# Mutating a minibinder against enoyl-CoA hydratase

Target, a bacterial enoyl-CoA hydratase: MTDVLLTEWGAHDLLTLTLNRPERRNALDPELLTALAESLAADGERARVVILRGAGTEAFSAGYDLSRLTGTPADLEADRFIGEAVNALRQCPAPVIARLQGHCHGAGVELALNCDLRIASPTLRMSVPAISLGVVYRYQFVARLVQTCGIARTSDLLLAMHELDAERAYLWGLVTEVADDIEVRVEAAAQRLATSPREAVQGTKASLNLLERRAIAGEDLLQAQQLRAAAAASPERKEAVKRRQQSMSRRTKQ

Starting binder, 93 residues: SNEEYAKLLDKYSKDQIVSTLAQIKKVIKNESIEKLADYVAKNRDDISADELVDAVMEKIPDGIKFKGKNIKKEQLLTILIFSMIDNGIKPKN

Here is the predicted structure of the unmutated complex.
């Protein structure tokens, strides 16, 4: 029970990676994000398909571990760890299927959207409430959201901060399928990909990545970074982080 | 704090920092940023992460305009770190 990421190989070089902090709703911390990135880099060439899931049934991931935030510049490291894991998901030659049960929030949504397929149970609850923490998300994540569900729905997620159920997430294109029997459906999808011609599967993923990875103009990226830096330095962000940590402390005691 | 920025920057090589500052210089096009980028490039073999932070605090005025917004000197340090992260630059260990 010491590994934050579980690795399991199955038939046809199917690799299952399990986010394994179920007592924290699989919150993403530096150790877990690093383990994920390293496993994808080490094993992605052998794998014919990767399944990414959360341990237990409560959550895929509640997002970045808020207990690790300090309100200081040290918090910038969260972006690096998240970015490296996202990069590893996209660079993995094998298709990655996210198995989404229960809670999927914040950086958990970023991971899920950077998987190739997202199969969800009806229990899915999804949200991206960064502004409540005084955070402007990574511009690449904002761009991925807009590419997935358009500006209007992205504005609802980021500014109205609504939590989506599985049906709405499907209608908005944030998940590719909703299934009552999620373990059976994910296994079937994985087996079909794992027994398909490797070069065609991997070439298709790579082609999709080329179309989705159109370069962000350098001026726009720097402008986005300026906006994020201003939010990160604001007194209101420090207060928002403090309030969230106090709320988490009360829930843990109860 | 200046110490936290120095710790973050110390994770990256001076060549990585110089290259990233050159990119920022081309986009923001500000005299103080140009002088800073040139200073760091010229002194890359000798400058520590602490001295780099000191140079920003000394050479960069608050209120550099970019796209209608003012950049504070601490924000330039944050932008530098975000740029390295967003470009996929890995720490030197």

The site spans two helical stretches of the target. One places P73 and L76 beside charged E77, D79 and R80; the other presents L222, Q225, Q226 and R228. All structures and binding effects here are computed, not measured.

Each candidate mutates the working design, the best binder so far.

## L8D+K69D

Problem: Binder L8 rests against target P73, L76 and E77, and binder K69 against target L227. With aspartate at both positions, is the binder predicted to attach better?

Solution: No, far less well, and no reliable bound arrangement emerges. Short, charged side chains probably suit these leucine contacts poorly, though either mutation could be responsible.

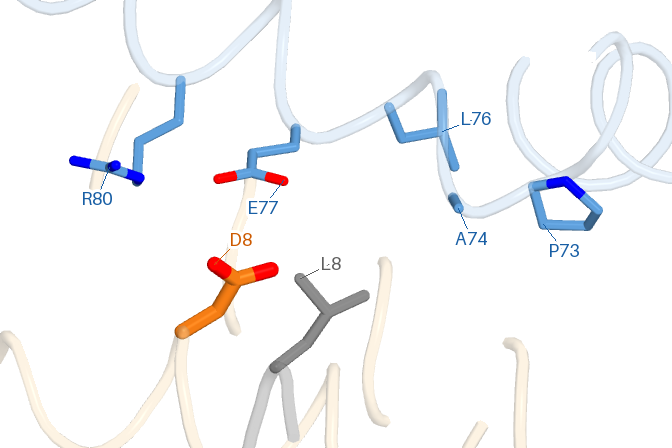
L8D, with the old side chain gray, the new one orange, and target P73, A74, L76, E77 and R80 blue. Dashes in these pictures mark polar contacts in a single prediction; a bond that most other predictions lack is treated as absent in the text.

## P91I

Problem: Binder P91, in a loop, touches target R80. Would isoleucine be expected to raise or lower binding?

Solution: Lower it sharply, most likely. The binder cannot be placed with confidence; proline's rigidity may help shape this loop.

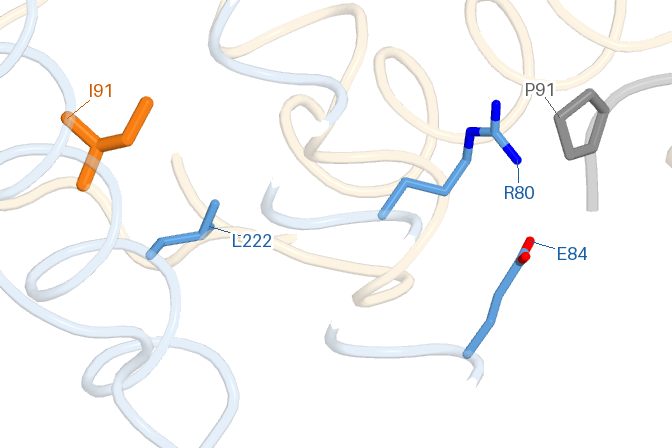
P91I overlaid on the earlier pose, with target R80, E84 and L222.

## I71P+F82I

Problem: Binder I71, on strand 2, meets target Q226; binder F82, on helix 5, meets target L76, D79, Q225 and R228. Should this candidate keep, gain or lose binding?

Solution: It is likely to lose binding, and its placement is uncertain. Proline may disturb the strand, or isoleucine may underfill the ring's space.

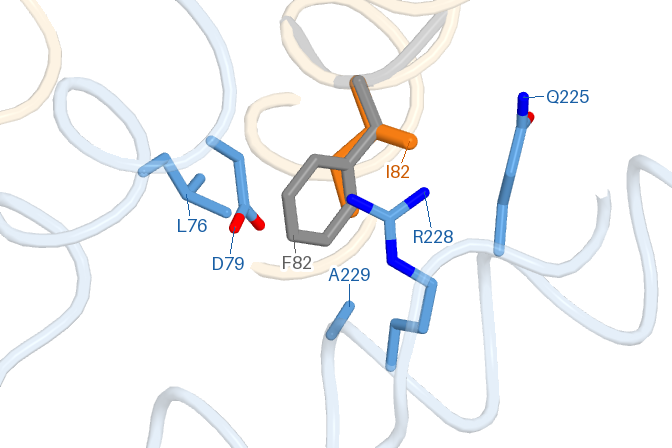
F82I among target L76, D79, Q225, R228 and A229.

## K11L+I79F

Problem: Binder K11, on helix 1, forms a salt bridge with target E77; binder I79, on helix 5, lies against target Q225 and Q226. Would these mutations compromise the hold?

Solution: Yes, the predicted hold weakens. With no dependable structure, crowding by phenylalanine is only a possibility.

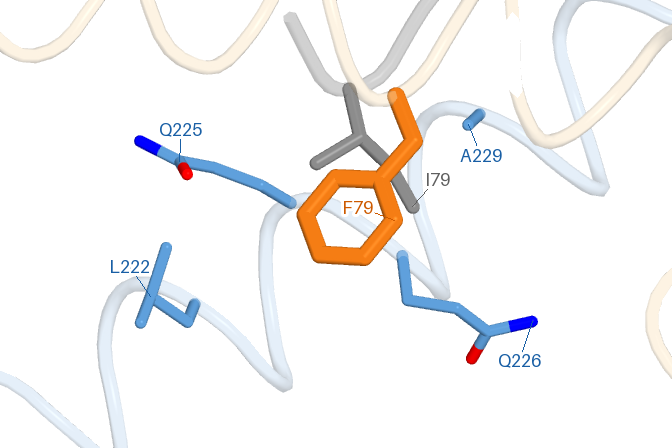
I79F near target L222, Q225, Q226 and A229.

## K11E

Problem: Besides pairing with target E77, binder K11 sits near the target's positive R80. Does reversing its charge sacrifice binding strength?

Solution: No, predicted strength is preserved, and the working design stays. Binder E11 only grazes target R80, while binder D86 gains a salt bridge to target R138. The lysine's bridge appears dispensable.

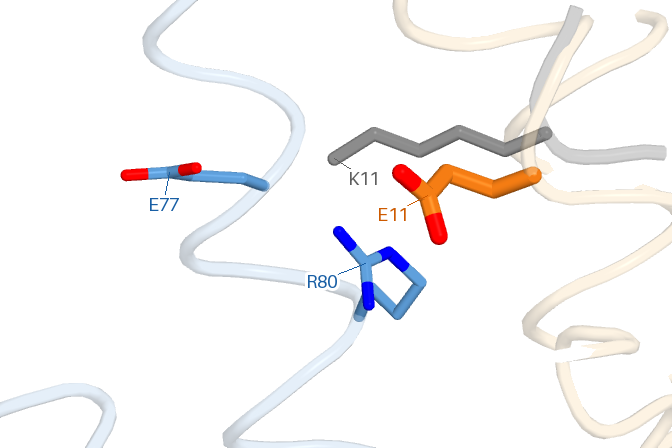
K11E beside target E77 and R80.

## N70L

Problem: Binder N70, on strand 2, scarcely reaches target Q226. Is leucine likely to harm binding?

Solution: No, it is likely neutral and is not adopted. Its contact is equally faint, suggesting a peripheral position.

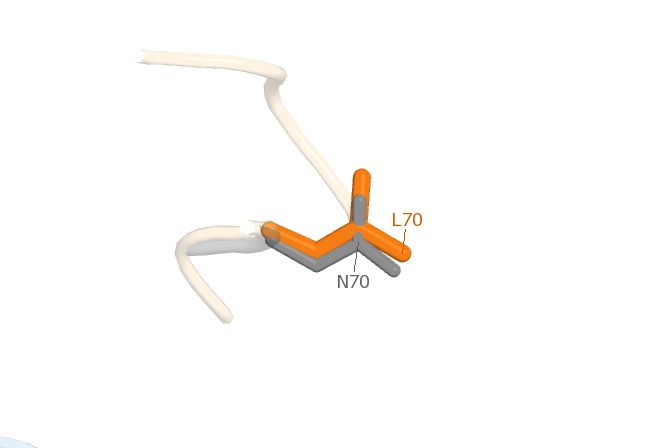
N70L, with no target residue close enough to draw.

## Y5L+K11F

Problem: On binder helix 1, Y5 touches target P73 and K11 pairs with target E77. After these mutations, is the binder expected to attach better?

Solution: No, less well, with no trustworthy pose. Losing the tyrosine's ring against proline may matter, but the two effects cannot be separated.

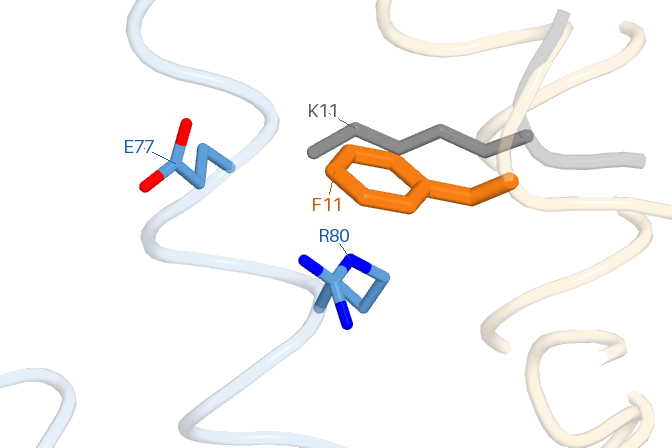
K11F beside target E77 and R80.

## K11W

Problem: Binder K11 lies near both target E77 and R80. Would tryptophan be expected to raise or lower binding?

Solution: Raise it greatly, most likely, and K11W enters the working design. The ring lies against both residues. Binder D86 bridges to target R138 and binder P91 reaches target E84, while binder L8 leaves target E77.

The broad indole probably covers the carbon stems of the charged side chains without repelling the arginine. Removing the positive charge seems insufficient, since glutamate brings no gain. Leucine and phenylalanine appear only alongside other mutations, so their own effects are unknown.

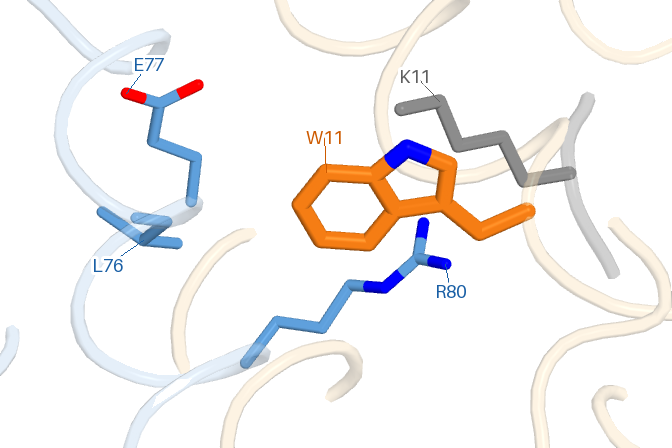
K11W beside target L76, E77 and R80.

## V27I+I79M

Problem: Binder V27, on helix 2, touches target E219 and L222; binder I79 touches target Q225 and Q226. Should this candidate keep, gain or lose binding?

Solution: It is likely to gain binding, and both mutations carry forward. Those contacts persist and binder M79 also reaches target L222, although binder K69 loses a backbone hydrogen bond to target Q226. Fuller burial of the target's leucine may explain the gain, with either mutation contributing.

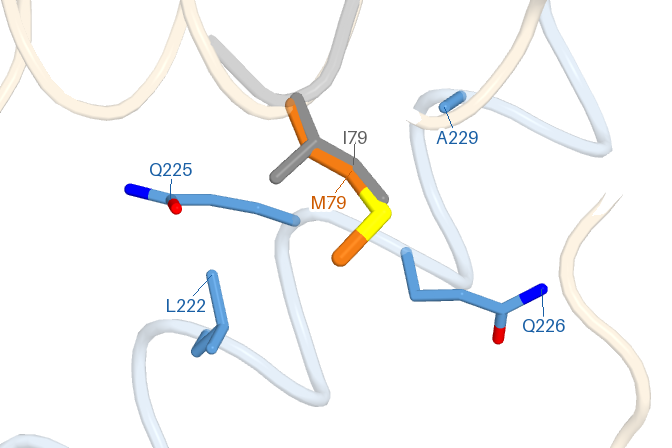
I79M near target L222, Q225, Q226 and A229.

## I71E+N87H

Problem: Binder I71 rests on target Q226; binder N87, on helix 5, brushes target L221. Would these mutations compromise the hold?

Solution: Yes, the predicted hold weakens severely. Binder E71 leaves target Q226 and only skims target A233 and P235, while the histidine remains marginal. Binder F66 trades target L222 for Q226. The glutamate plausibly unsettles nonpolar packing, though it is not tested alone.

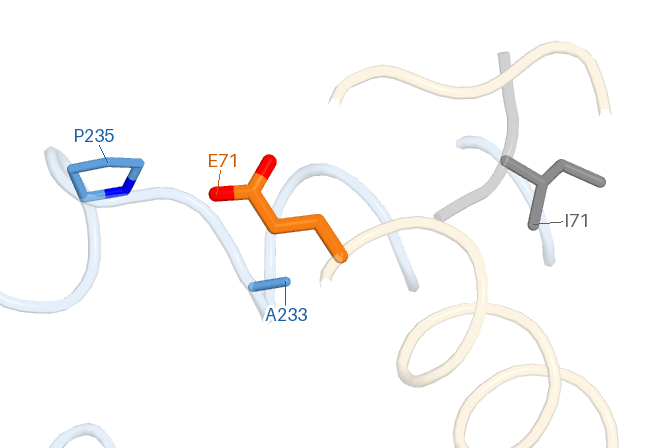
I71E near target A233 and P235, with the old binder overlaid on the new pose.

## K69Y+I81Y

Problem: Binder K69, on strand 2, contacts target L227; binder I81, on helix 5, contacts target L76. Do two tyrosines sacrifice binding strength?

Solution: No, predicted strength improves, and both join the working design. Each keeps its leucine contact, and binder Y81 adds hydrogen bonding to the target backbone at L76 and R80. Binder W11 gains target F81, while binder L8 and F82 lose target P73 and A229, respectively. Tyrosine's combination of ring and hydroxyl may suit this mixed surface, but neither mutation earns the credit alone.

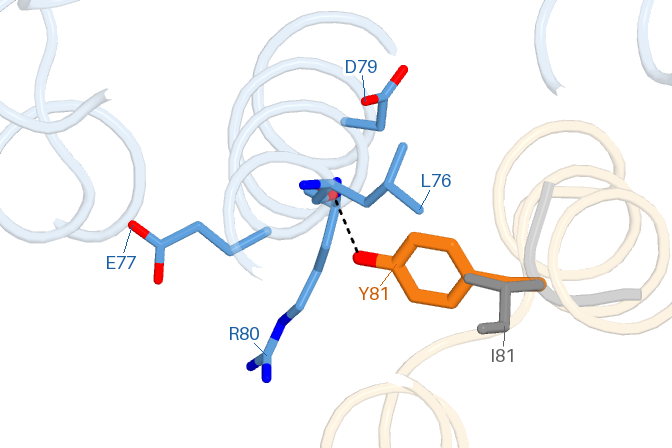
I81Y among target L76, E77, D79 and R80.

## I24F+I85V

Problem: Binder I24, on helix 2, touches target L222. Binder I85, on helix 5, touches target D79 and R80 and makes a backbone hydrogen bond to target N87. Are these mutations likely to harm binding?

Solution: No, they are likely neutral, and neither is kept. Packing persists, but that hydrogen bond disappears, as does binder D86's bridge to target R228. A new contact between binder Y81 and target D79 may compensate.

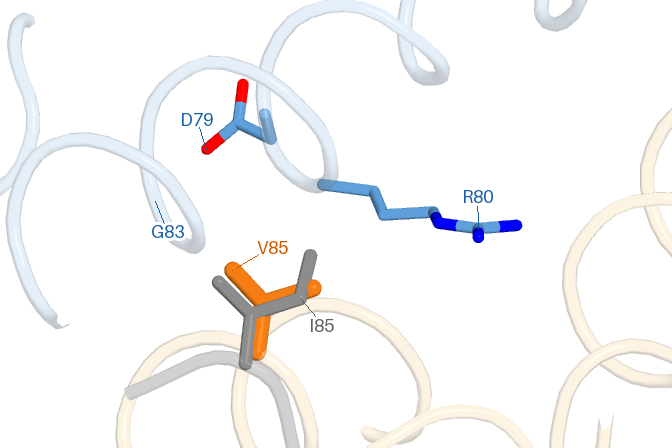
I85V near target D79, R80 and G83.

## E3K+I85V

Problem: Binder E3, on helix 1, has no lasting target contact; binder I85 meets target D79, R80 and N87. Is this candidate predicted to attach better?

Solution: No, about as before, so the working design stands. The lysine finds no steady partner, valine keeps the packing, and the same hydrogen bond and salt bridge vanish, suggesting neither is essential.

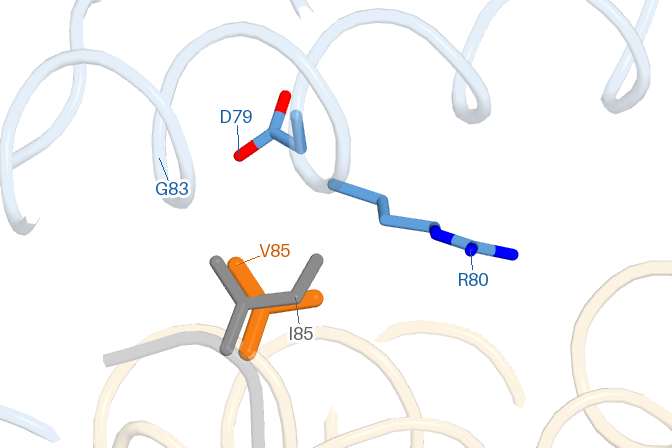
I85V in this candidate, with target D79, R80 and G83.

## G63K+P91E

Problem: Binder G63, on strand 1, makes no stable target contact; binder P91 touches target R80 and E84. Are these mutations likely to harm binding?

Solution: Yes, they are likely harmful. Neither new residue engages the target. Binder W11 loses target E77 and F81, and binder D86 loses target Q140. As with P91I, removing proline may loosen the loop, though replacing glycine could also matter.

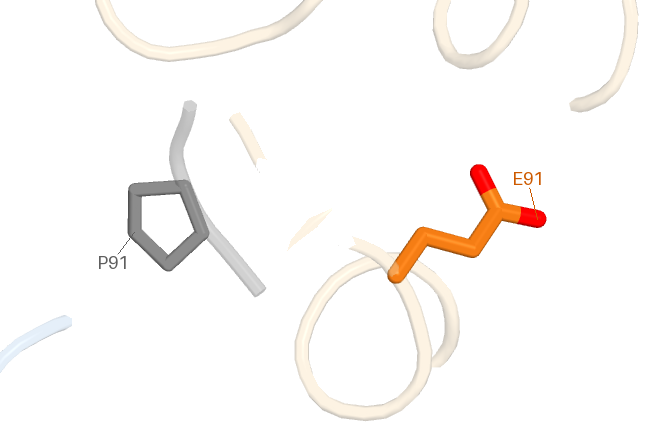
P91E, with the old binder overlaid on the new pose and no target residue near enough to draw.

## What this target wants

The best design carries K11W+V27I+K69Y+I79M+I81Y and is predicted to bind far better than the start.

Final sequence: SNEEYAKLLDWYSKDQIVSTLAQIKKIIKNESIEKLADYVAKNRDDISADELVDAVMEKIPDGIKFKGYNIKKEQLLTMLYFSMIDNGIKPKN

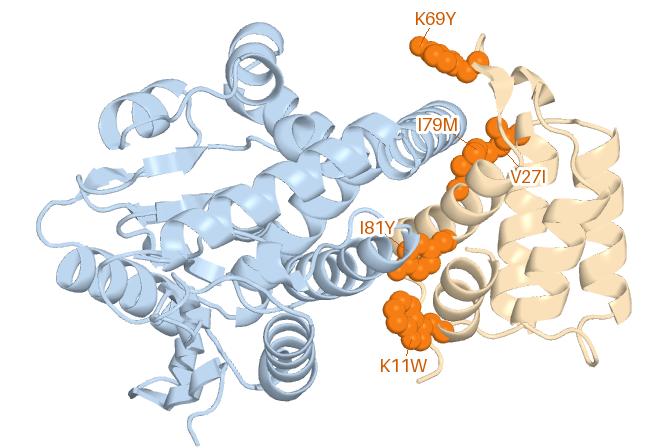
The final complex, with the target pale blue, the binder pale orange and mutated side chains as orange spheres.

Around target L76, E77 and R80, the predictions favor binder aromatics: most clearly W11, alongside hydrogen-bonding Y81 and the original F82. Around target L222, they favor nonpolar cover from binder I24, I27, F66 and M79, with binder Y69 on target L227. Support for I27, M79, Y69 and Y81 comes only from paired mutations. Polar partners complete the modelled interface: binder Q75 for target Q226, binder S83 for target Q225, and acidic binder D86 for target R138 and R228.

The predictions also favor keeping binder P91, while tolerating the changes tried at binder positions 3, 24, 70 and 85. On evidence from pairs, they discourage acidic side chains at binder packing positions 8, 69 and 71, proline in strand 2, phenylalanine at 79, and removing the rings at 5 and 82.